Interviewer: The target is a hemerythrin-like domain-containing protein from Azospirillum.

Target sequence: MSDLVRTLKNEHGQLKELLDRVKVLGIGSAEGQRALRGARQVFVDHLAHEDRDFYPAFLAASAGRPDAERMAMQFAAEMTAISKDILGFFDKYKDGGSGLEYARDFGRLSAALFLRWHKEESILYTRYAELAATKAA

Starting nanobody, numbered sequentially along the chain: QVQLQESGGGLVQAGGSLRLSCAASGTISRFGFVGWYRQAPGKERELVAGITSNGTTNYADSVKSRFTISRDNAKNTVYLQMNSLKPEDTAVYYCAAFSFFPYLPTYWGQGTQVTVSS

Predicted complex (target, then binder):
Amino acid sequence: MSDLVRTLKNEHGQLKELLDRVKVLGIGSAEGQRALRGARQVFVDHLAHEDRDFYPAFLAASAGRPDAERMAMQFAAEMTAISKDILGFFDKYKDGGSGLEYARDFGRLSAALFLRWHKEESILYTRYAELAATKAA
Amino acid sequence: QVQLQESGGGLVQAGGSLRLSCAASGTISRFGFVGWYRQAPGKERELVAGITSNGTTNYADSVKSRFTISRDNAKNTVYLQMNSLKPEDTAVYYCAAFSFFPYLPTYWGQGTQVTVSS
């Protein structure tokens, strides 16, 4: 397993922990609102890491493999849509909001994000490791 | 906004060499990935060579050891050196620059024709 994939999986875990902390704190307190804003920055940094390092490496490794290239492009397009919703959530509640509306939005969006990270780790990162092993020969 | 312009295509006999250039109007190093694609008549476009921002290169098996991709950030240009050309390399060659986050447009050049005669 490449150092890149290991690092990205660790970032998913760190973000899960941050989101769990935001859930416990809620948005009714200054501490909870600060935690939410901090989680936003870590999420943005994670997306930037994937855009800067992972997707370029995947696309390069997919040379001559159109099915792998299509997979990368599809995963990137889906993440763009998910990230837009997640960033909108962070911005909507950065200074608080309705507790019930917040809880519904948080539950829906965190579930979508966790499902997405599972797909990345089981399908996308696995495919990348296969491509990288083939090129290393 | 970035514009890409390919040059260096033409007619060459089998066994010959050509060097393609992809000049960018904006900073090419901003993109994490730049690739050379080709499309032959009746075939889908394929990625034949790619280079990442940290300099990692990869090639389709059909061109491996014959083609070399490189980047000159000072000249804002990506090159494809094509050696030992074969008739099956005949295609329109395109360069493309990709960025994914936030999702940004992929930029494509207009293409340059490479024709390899037997």
């Amino acid at each position: 397993m490449s150092d890149l994939v290991r690092t990205l999986k660790n970032e998913h875990g760190q973000l899960k922990e941050l989101l769990d902390r935001v859930k416990v704190l809620g948005i009714g307190s200054a501490e909870g609102q600060r935690a939410l804003r901090g989680a936003r920055q870590v999420f943005v940094d994670h997306l930037a890491h994937e855009d800067r390092d992972f997707y370029p490496a995947f696309l390069a490794a997919s040379a001559g493999r159109p099915d792998a290239e299509r997979m990368a492009m599809q995963f990137a397009a889906e993440m763009t849509a998910i990230s837009k919703d997640i960033l909108g959530f962070f911005d909507k509640y950065k200074d608080g909001g309705s507790g019930l509306e917040y809880a519904r939005d948080f539950g829906r969006l965190s579930a979508a994000l966790f499902l997405r990270w599972h797909k990345e780790e089981s399908i996308l990162y696995t495919r990348y490791a296969e491509l990288a092993a083939t090129k290393a020969a | 906004q970035v514009q890409l312009q390919e040059s260096g295509g033409g007619l060459v006999q089998a066994g010959g060499s050509l060097r393609l250039s992809c000049a960018a109007s904006g900073t090419i190093s901003r993109f994490g990935f730049v690739g050379w694609y080709r499309q032959a008549p009746g075939k889908e476009r394929e990625l034949v060579a790619g280079i990442t921002s940290n300099g990692t290169t990869n090639y389709a098996d059909s061109v491996k050891s014959r083609f070399t991709i490189s980047r000159d950030n000072a000249k804002n240009t990506v090159y494809l050196q094509m050696n030992s050309l074969k008739p099956e390399d005949t295609a329109v060659y395109y360069c493309a620059a990709f960025s994914f986050f936030p999702y940004l447009p992929t930029y494509w050049g207009q293409g340059t024709q490479v024709t390899v005669s037997s």

Designer: The structures and outcomes here all come from a prediction model, and no binding has been measured.

Interviewer: Say we put tryptophan in place of Asn58 in the binder. Gain, loss, or no real change in binding?

Designer: A large predicted loss. Asn58, in the CDR2 loop, rests against the target's Ala60, Ala61 and Lys135. With tryptophan, the model cannot place the binder reliably, which suggests the double ring is too bulky here. The starting design remains our reference.

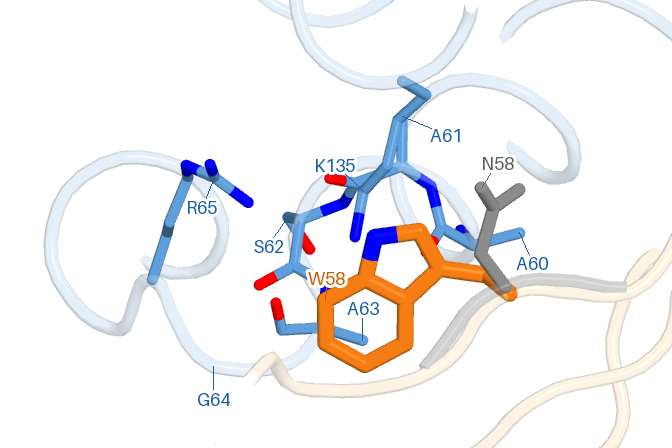
Tryptophan in place of Asn58, overlaid on the earlier pose near target Ala60, Ala61 and Lys135, with the old side chain gray, the new one orange and the target blue. Throughout, dashed lines are the polar contacts of just the one model drawn; the text follows the consensus of the predictions, so the two can differ.

Interviewer: What happens to binding with arginine in place of Asn58?

Designer: It likely drops sharply. Again no dependable pose emerges, so there are no new contacts to examine. Arginine brings a positive charge near the target's Lys135, but what it shares with tryptophan is size, so crowding is the simpler inference. Asn58 stays.

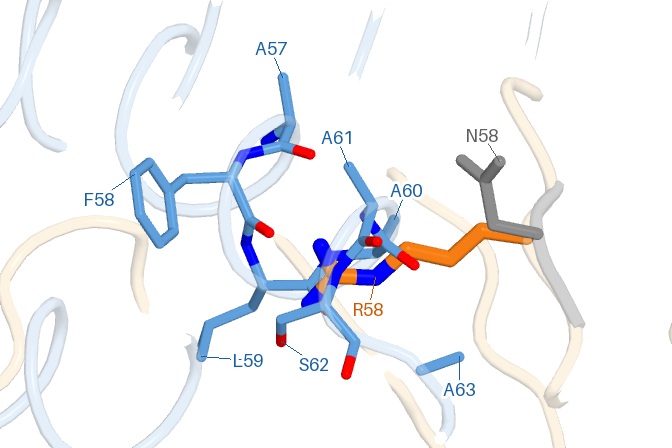
Arginine in place of Asn58, overlaid on the earlier pose near target Leu59, Ala60 and Ala61.

Interviewer: What is the expected effect of tryptophan in place of Phe98?

Designer: It is expected to diminish binding. Phe98, in CDR3, lies against the target's Leu59 and Met73, and tryptophan touches the same pair. The larger ring finds no new partner and may be harder to accommodate on this hydrophobic patch. The reference is unchanged.

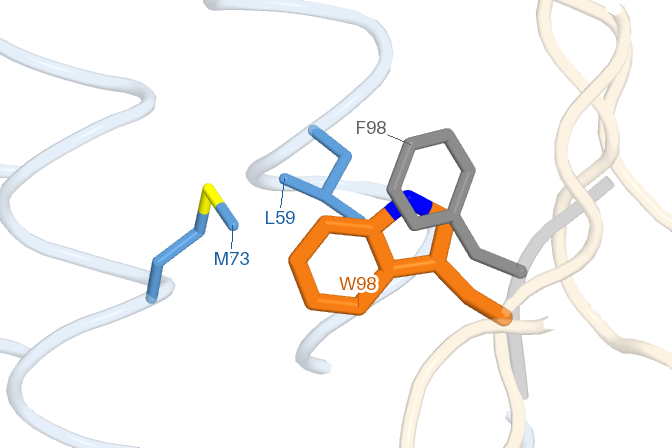
Tryptophan in place of Phe98, with target Leu59 and Met73.

Interviewer: Say the next candidate has asparagine in place of Gly32. Gain, loss, or no real change?

Designer: A predicted gain. Gly32, in CDR1, only grazes the target's Arg52 and Pro56. Asparagine hydrogen bonds to both the backbone and the side chain of target Asp51, and sits against that residue and Pro56. Its amide supplies hydrogen bond donors that suit an acidic neighbor, which plausibly outweighs a lost contact between binder Phe101 and target Ala48. This candidate becomes the reference.

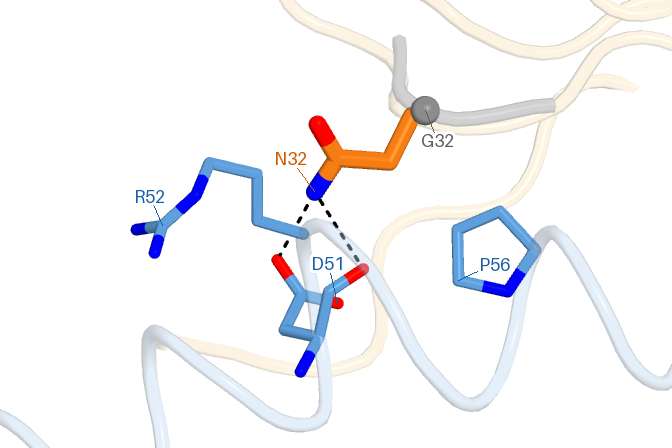
Asparagine in place of Gly32, with target Asp51, Arg52 and Pro56.

Interviewer: What happens to binding with isoleucine in place of Phe98?

Designer: It likely goes up. Isoleucine meets the same target residues, Leu59 and Met73, with less bulk. Elsewhere, binder Leu47 reaches target Leu59, Asn58 meets target Ala61 and Phe100 meets target Pro56, while binder Glu44 loses touch with target Pro66. Taken with the tryptophan result, this suggests that a compact hydrophobic side chain lets its neighbors settle closer. Ile98 joins Asn32 in the reference.

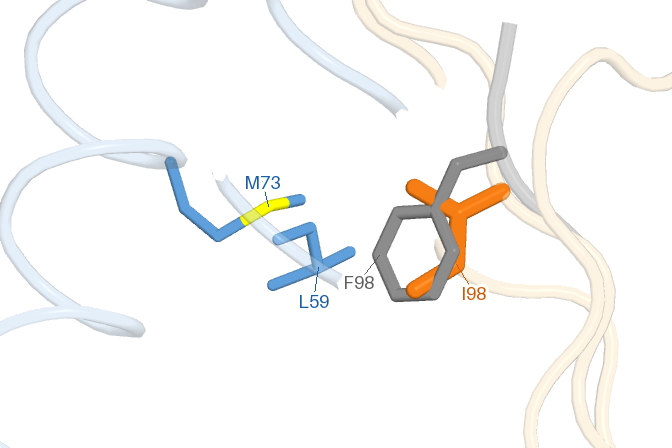
Isoleucine in place of Phe98, with target Leu59 and Met73.

Interviewer: In short, what should we expect from threonine in place of Tyr103?

Designer: It is expected to enhance binding, despite giving up contacts. In the reference, this CDR3 tyrosine covers the target's Met73, Ala76 and Ala77 and makes a backbone hydrogen bond to Thr80. Threonine merely brushes Thr80. However, binder Leu104 now reaches Met73 and Ala76, and Phe101 also reaches Ala76, while binder Phe100 lets go of Ala76 and binder Leu47 of target Leu59. Removing the ring may allow the loop to fit that helix better. We carry Thr103 forward.

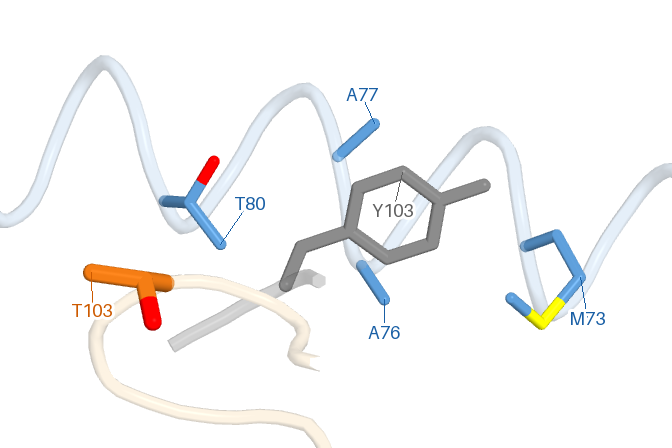
Threonine in place of Tyr103, with target Met73, Ala76, Ala77 and Thr80.

Interviewer: Suppose we put tyrosine in place of Phe33. Gain, loss, or no real change?

Designer: A large loss, by prediction. Phe33, in CDR1, sits on a nonpolar surface formed by the target's Pro56, Leu59 and Ala60. Tyrosine keeps the first two but loses Ala60. Binder Asn32 also loses its bond to the backbone of target Asp51, and both it and binder Thr52 part from Pro56. The added hydroxyl finds no hydrogen bond on the target and may displace the ring and its neighbors. Phe33 stays.

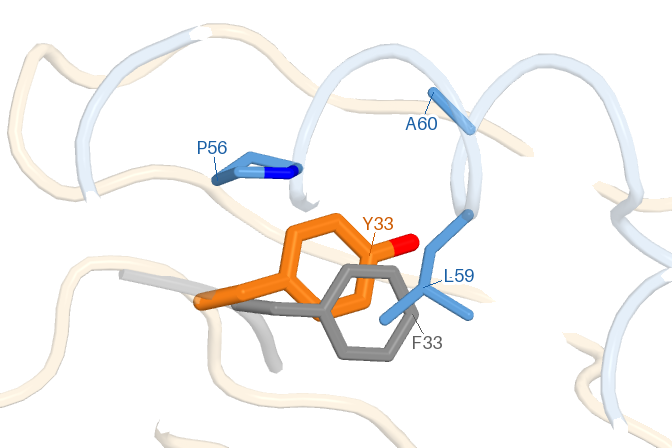
Tyrosine in place of Phe33, with target Pro56, Leu59 and Ala60.

Interviewer: What happens in the candidate with tyrosine in place of Phe100?

Designer: Binding likely falls steeply. Phe100, in CDR3, contacts the target's Tyr55, Pro56 and Leu59, and its backbone bonds to Asp51. Tyrosine keeps that bond but trades Pro56 for Met73 and Ala76. Next door, binder Phe101 loses target Tyr55, Ala76 and Met79, though it picks up Leu87. My inference is that the hydroxyl sits poorly in these largely nonpolar surroundings and shifts the loop. The reference holds.

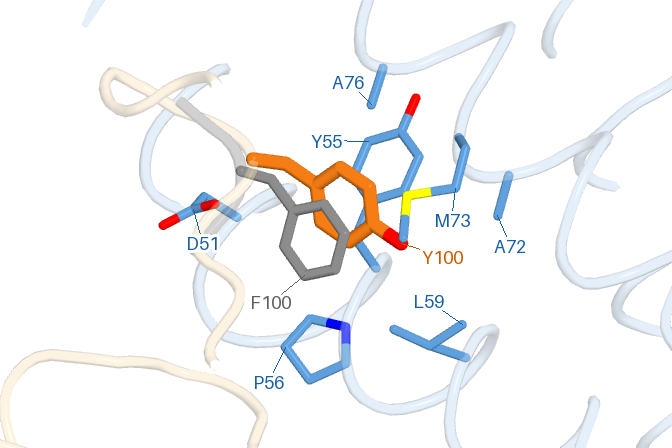
Tyrosine in place of Phe100, with target Asp51, Tyr55, Pro56, Leu59, Met73 and Ala76.

Interviewer: What is the expected effect of glutamine in place of Ser53?

Designer: Weaker predicted binding. Ser53, in CDR2, makes only glancing contact with the target's Arg52, and the longer glutamine finds no lasting partner. Binder Phe100 adds a contact with target Asp51, but the contacts do not explain the decline. We keep serine.

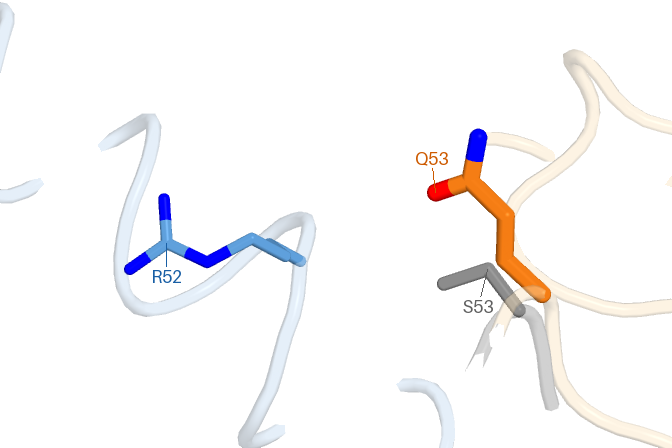
Glutamine in place of Ser53, with target Arg52.

Interviewer: Say we use isoleucine in place of Phe100. Gain, loss, or no real change?

Designer: No real change is predicted. Isoleucine retains target Tyr55 and the backbone bond to Asp51. It exchanges Pro56 and Leu59 for the target's Leu47, Asp51 and Ala76, and adds a backbone bond to Thr80. Meanwhile, binder Asn32 loses its bond to the Asp51 backbone. The gains and losses seem to cancel. Set beside tyrosine, this suggests that being nonpolar matters more here than being aromatic. The reference keeps Phe100.

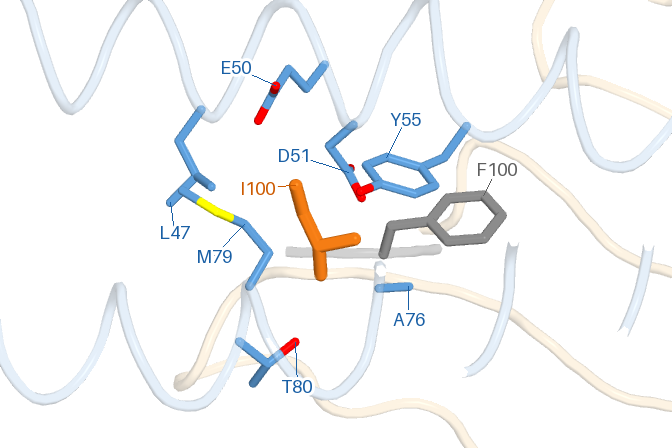
Isoleucine in place of Phe100, with target Leu47, Asp51, Tyr55, Ala76 and Thr80.

Interviewer: What happens to binding with valine in place of Thr103?

Designer: It likely goes down. Valine has nearly the same shape as threonine, with a methyl replacing the hydroxyl, and makes the same faint contact with target Thr80. Yet binder Leu104 loses the target's Met73, Ala76 and Ala77, while Ile98 gains target Leu59 and Phe100 gains Met73. Small size alone is apparently not enough, and threonine's hydroxyl may help the loop present Leu104. Thr103 stays.

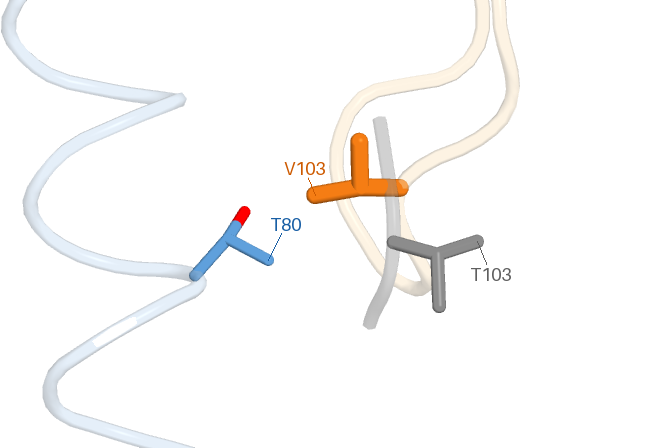
Valine in place of Thr103, with target Thr80.

Interviewer: Briefly, what is expected from alanine in place of Ser53?

Designer: Essentially no effect on predicted binding. The light touch on target Arg52 disappears, and nothing else changes at the interface. Serine's hydroxyl therefore seems dispensable, and the contrast with glutamine hints that a small side chain is what suits this position. The reference stands.

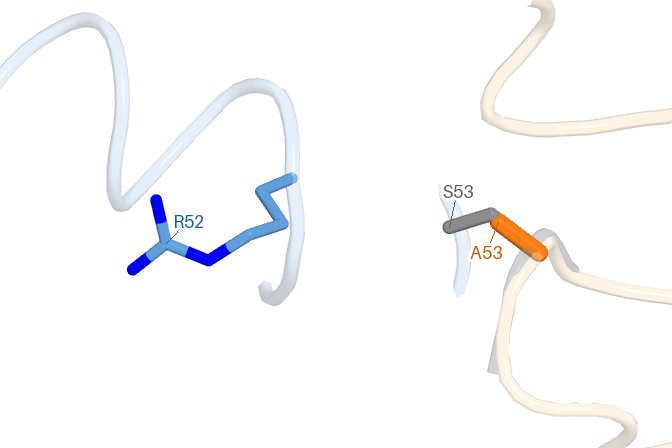
Alanine in place of Ser53, with target Arg52.

Interviewer: Say we put proline in place of Ser53. Gain, loss, or no real change?

Designer: A large predicted loss. Like alanine, proline has no persistent contact with the target, and the only other change is that binder Asn32 presses on target Asp51. Contacts cannot account for the difference. Proline restricts the backbone and removes its amide hydrogen, so it may distort CDR2. Serine stays.

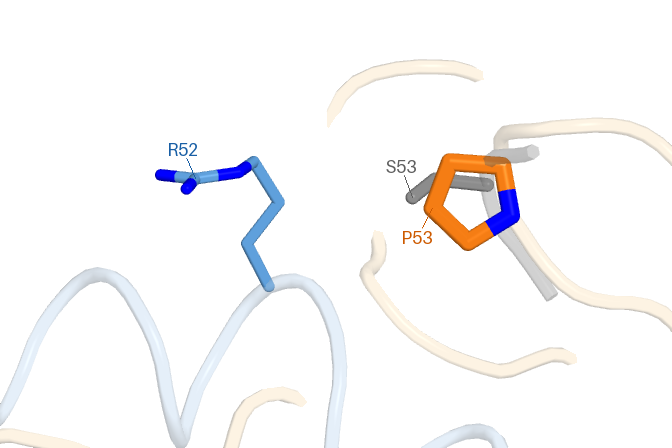
Proline in place of Ser53, with target Arg52.

Interviewer: What happens to binding with asparagine in place of Phe101?

Designer: It likely goes down. Phe101, in CDR3, contacts the target's Leu47, Asp51, Tyr55, Ala76, Met79 and Thr80, and bonds to Asp51 through its backbone. Asparagine retains only a faint touch on Asp51. Binder Asn32 and Phe100 each lose a hydrogen bond to that aspartate too. A small polar side chain probably cannot fill the space between these helices or steady its neighbors. The reference keeps Phe101.

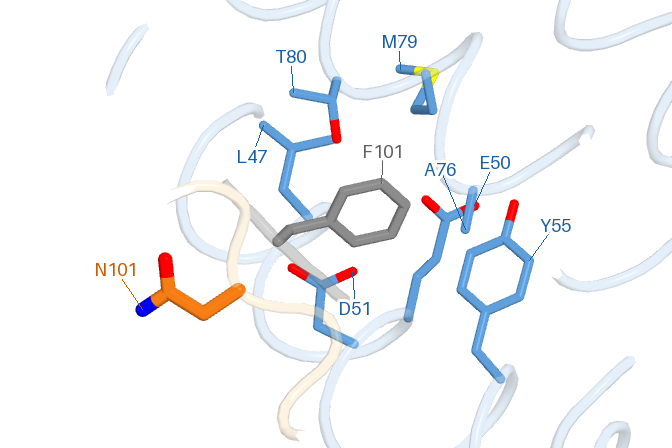
Asparagine in place of Phe101, with target Leu47, Asp51, Tyr55, Ala76, Met79 and Thr80.

Interviewer: What is the expected effect of glycine in place of Asn54?

Designer: It is expected to diminish binding greatly. Asn54, in CDR2, scarcely reaches the target's Asp53, and glycine has no stable contact. The changes appear farther away: binder Asn58 loses target Ala61, Phe101 loses target Tyr55 and Ala76, and Phe100 gains target Asp51, Met73 and Ala76. Glycine's flexibility might loosen CDR2 and alter how the binder sits, but that is tentative. Asn54 stays.

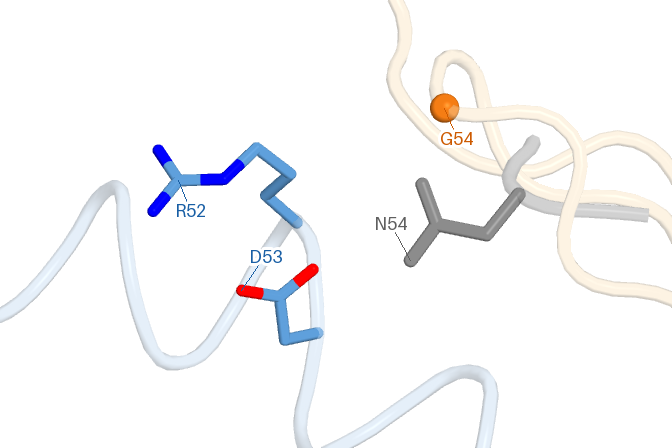
Glycine in place of Asn54, with target Arg52 and Asp53.

Interviewer: Suppose we have tyrosine in place of Phe101. Gain, loss, or no real change?

Designer: A predicted loss. Tyrosine keeps the target's Leu47 and Asp51, including the backbone bond, but gives up Tyr55, Ala76, Met79 and Thr80. The hydroxyl probably prevents the ring from settling as phenylalanine does. Together with asparagine, it points to a site that prefers a large, wholly nonpolar side chain. The reference is unchanged.

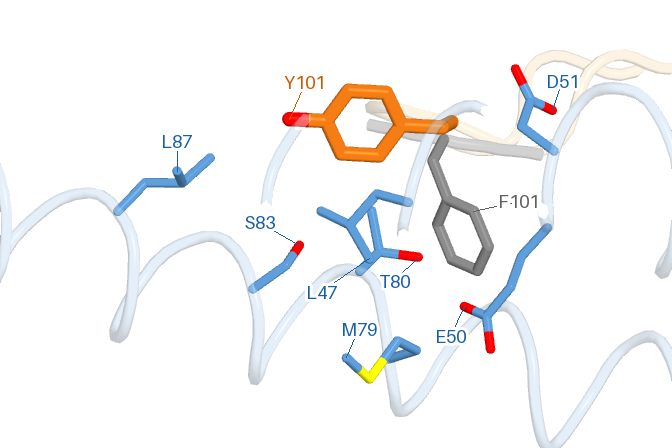
Tyrosine in place of Phe101, with target Leu47, Asp51, Met79 and Thr80.

Interviewer: What happens to binding with alanine in place of Thr106?

Designer: It likely stays put. Thr106, in CDR3, only skims the target's Met73, and alanine loses that touch without disturbing other contacts. The position seems peripheral, and we keep threonine.

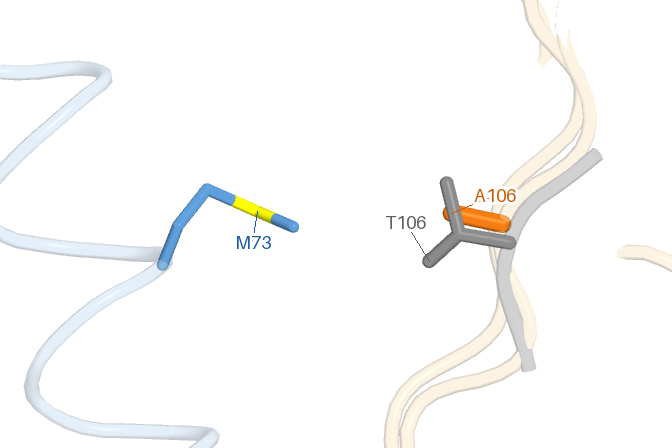
Alanine in place of Thr106, with target Met73.

Interviewer: Which design comes out best overall?

Designer: The one with asparagine in place of Gly32, isoleucine in place of Phe98 and threonine in place of Tyr103. It is predicted to bind far better than the starting nanobody, and the model is confident about its interface.

Final sequence: QVQLQESGGGLVQAGGSLRLSCAASGTISRFNFVGWYRQAPGKERELVAGITSNGTTNYADSVKSRFTISRDNAKNTVYLQMNSLKPEDTAVYYCAAISFFPTLPTYWGQGTQVTVSS

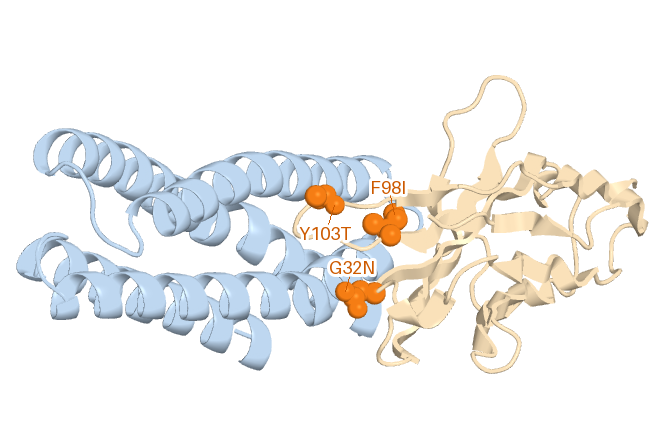
The whole final complex, with the target pale blue, the binder pale orange and the substituted side chains of Asn32, Ile98 and Thr103 as orange spheres.

Interviewer: So what does this target want from a binder?

Designer: The predictions favor nonpolar side chains on its helices, with hydrogen bonds gathered around its Asp51. The binder serves that aspartate with the Asn32 amide and the backbones of residues 100 and 101. Phe33 covers the target's Pro56, Leu59 and Ala60, and Phe101 spans from target Leu47 to Met79 and Thr80. Binder position 100 accepts phenylalanine or isoleucine, while 98 favors compact isoleucine against target Met73. Threonine is favored at 103, apparently because it lets Leu104 lie on the target's Met73, Ala76 and Ala77.

The binder's framework contributes as well. Tyr37 hydrogen bonds to target Glu69, Glu44 forms a salt bridge with target Arg70, and the backbone of Leu47 bonds to target Gly64. None was varied, so their importance is untested.

The predictions argue against tyrosine at binder positions 33, 100 and 101, asparagine at 101, valine at 103, tryptophan at 98 and bulky side chains at 58. In CDR2, they favor serine or alanine over glutamine or proline at 53, and asparagine over glycine at 54, even though both positions hardly meet the target.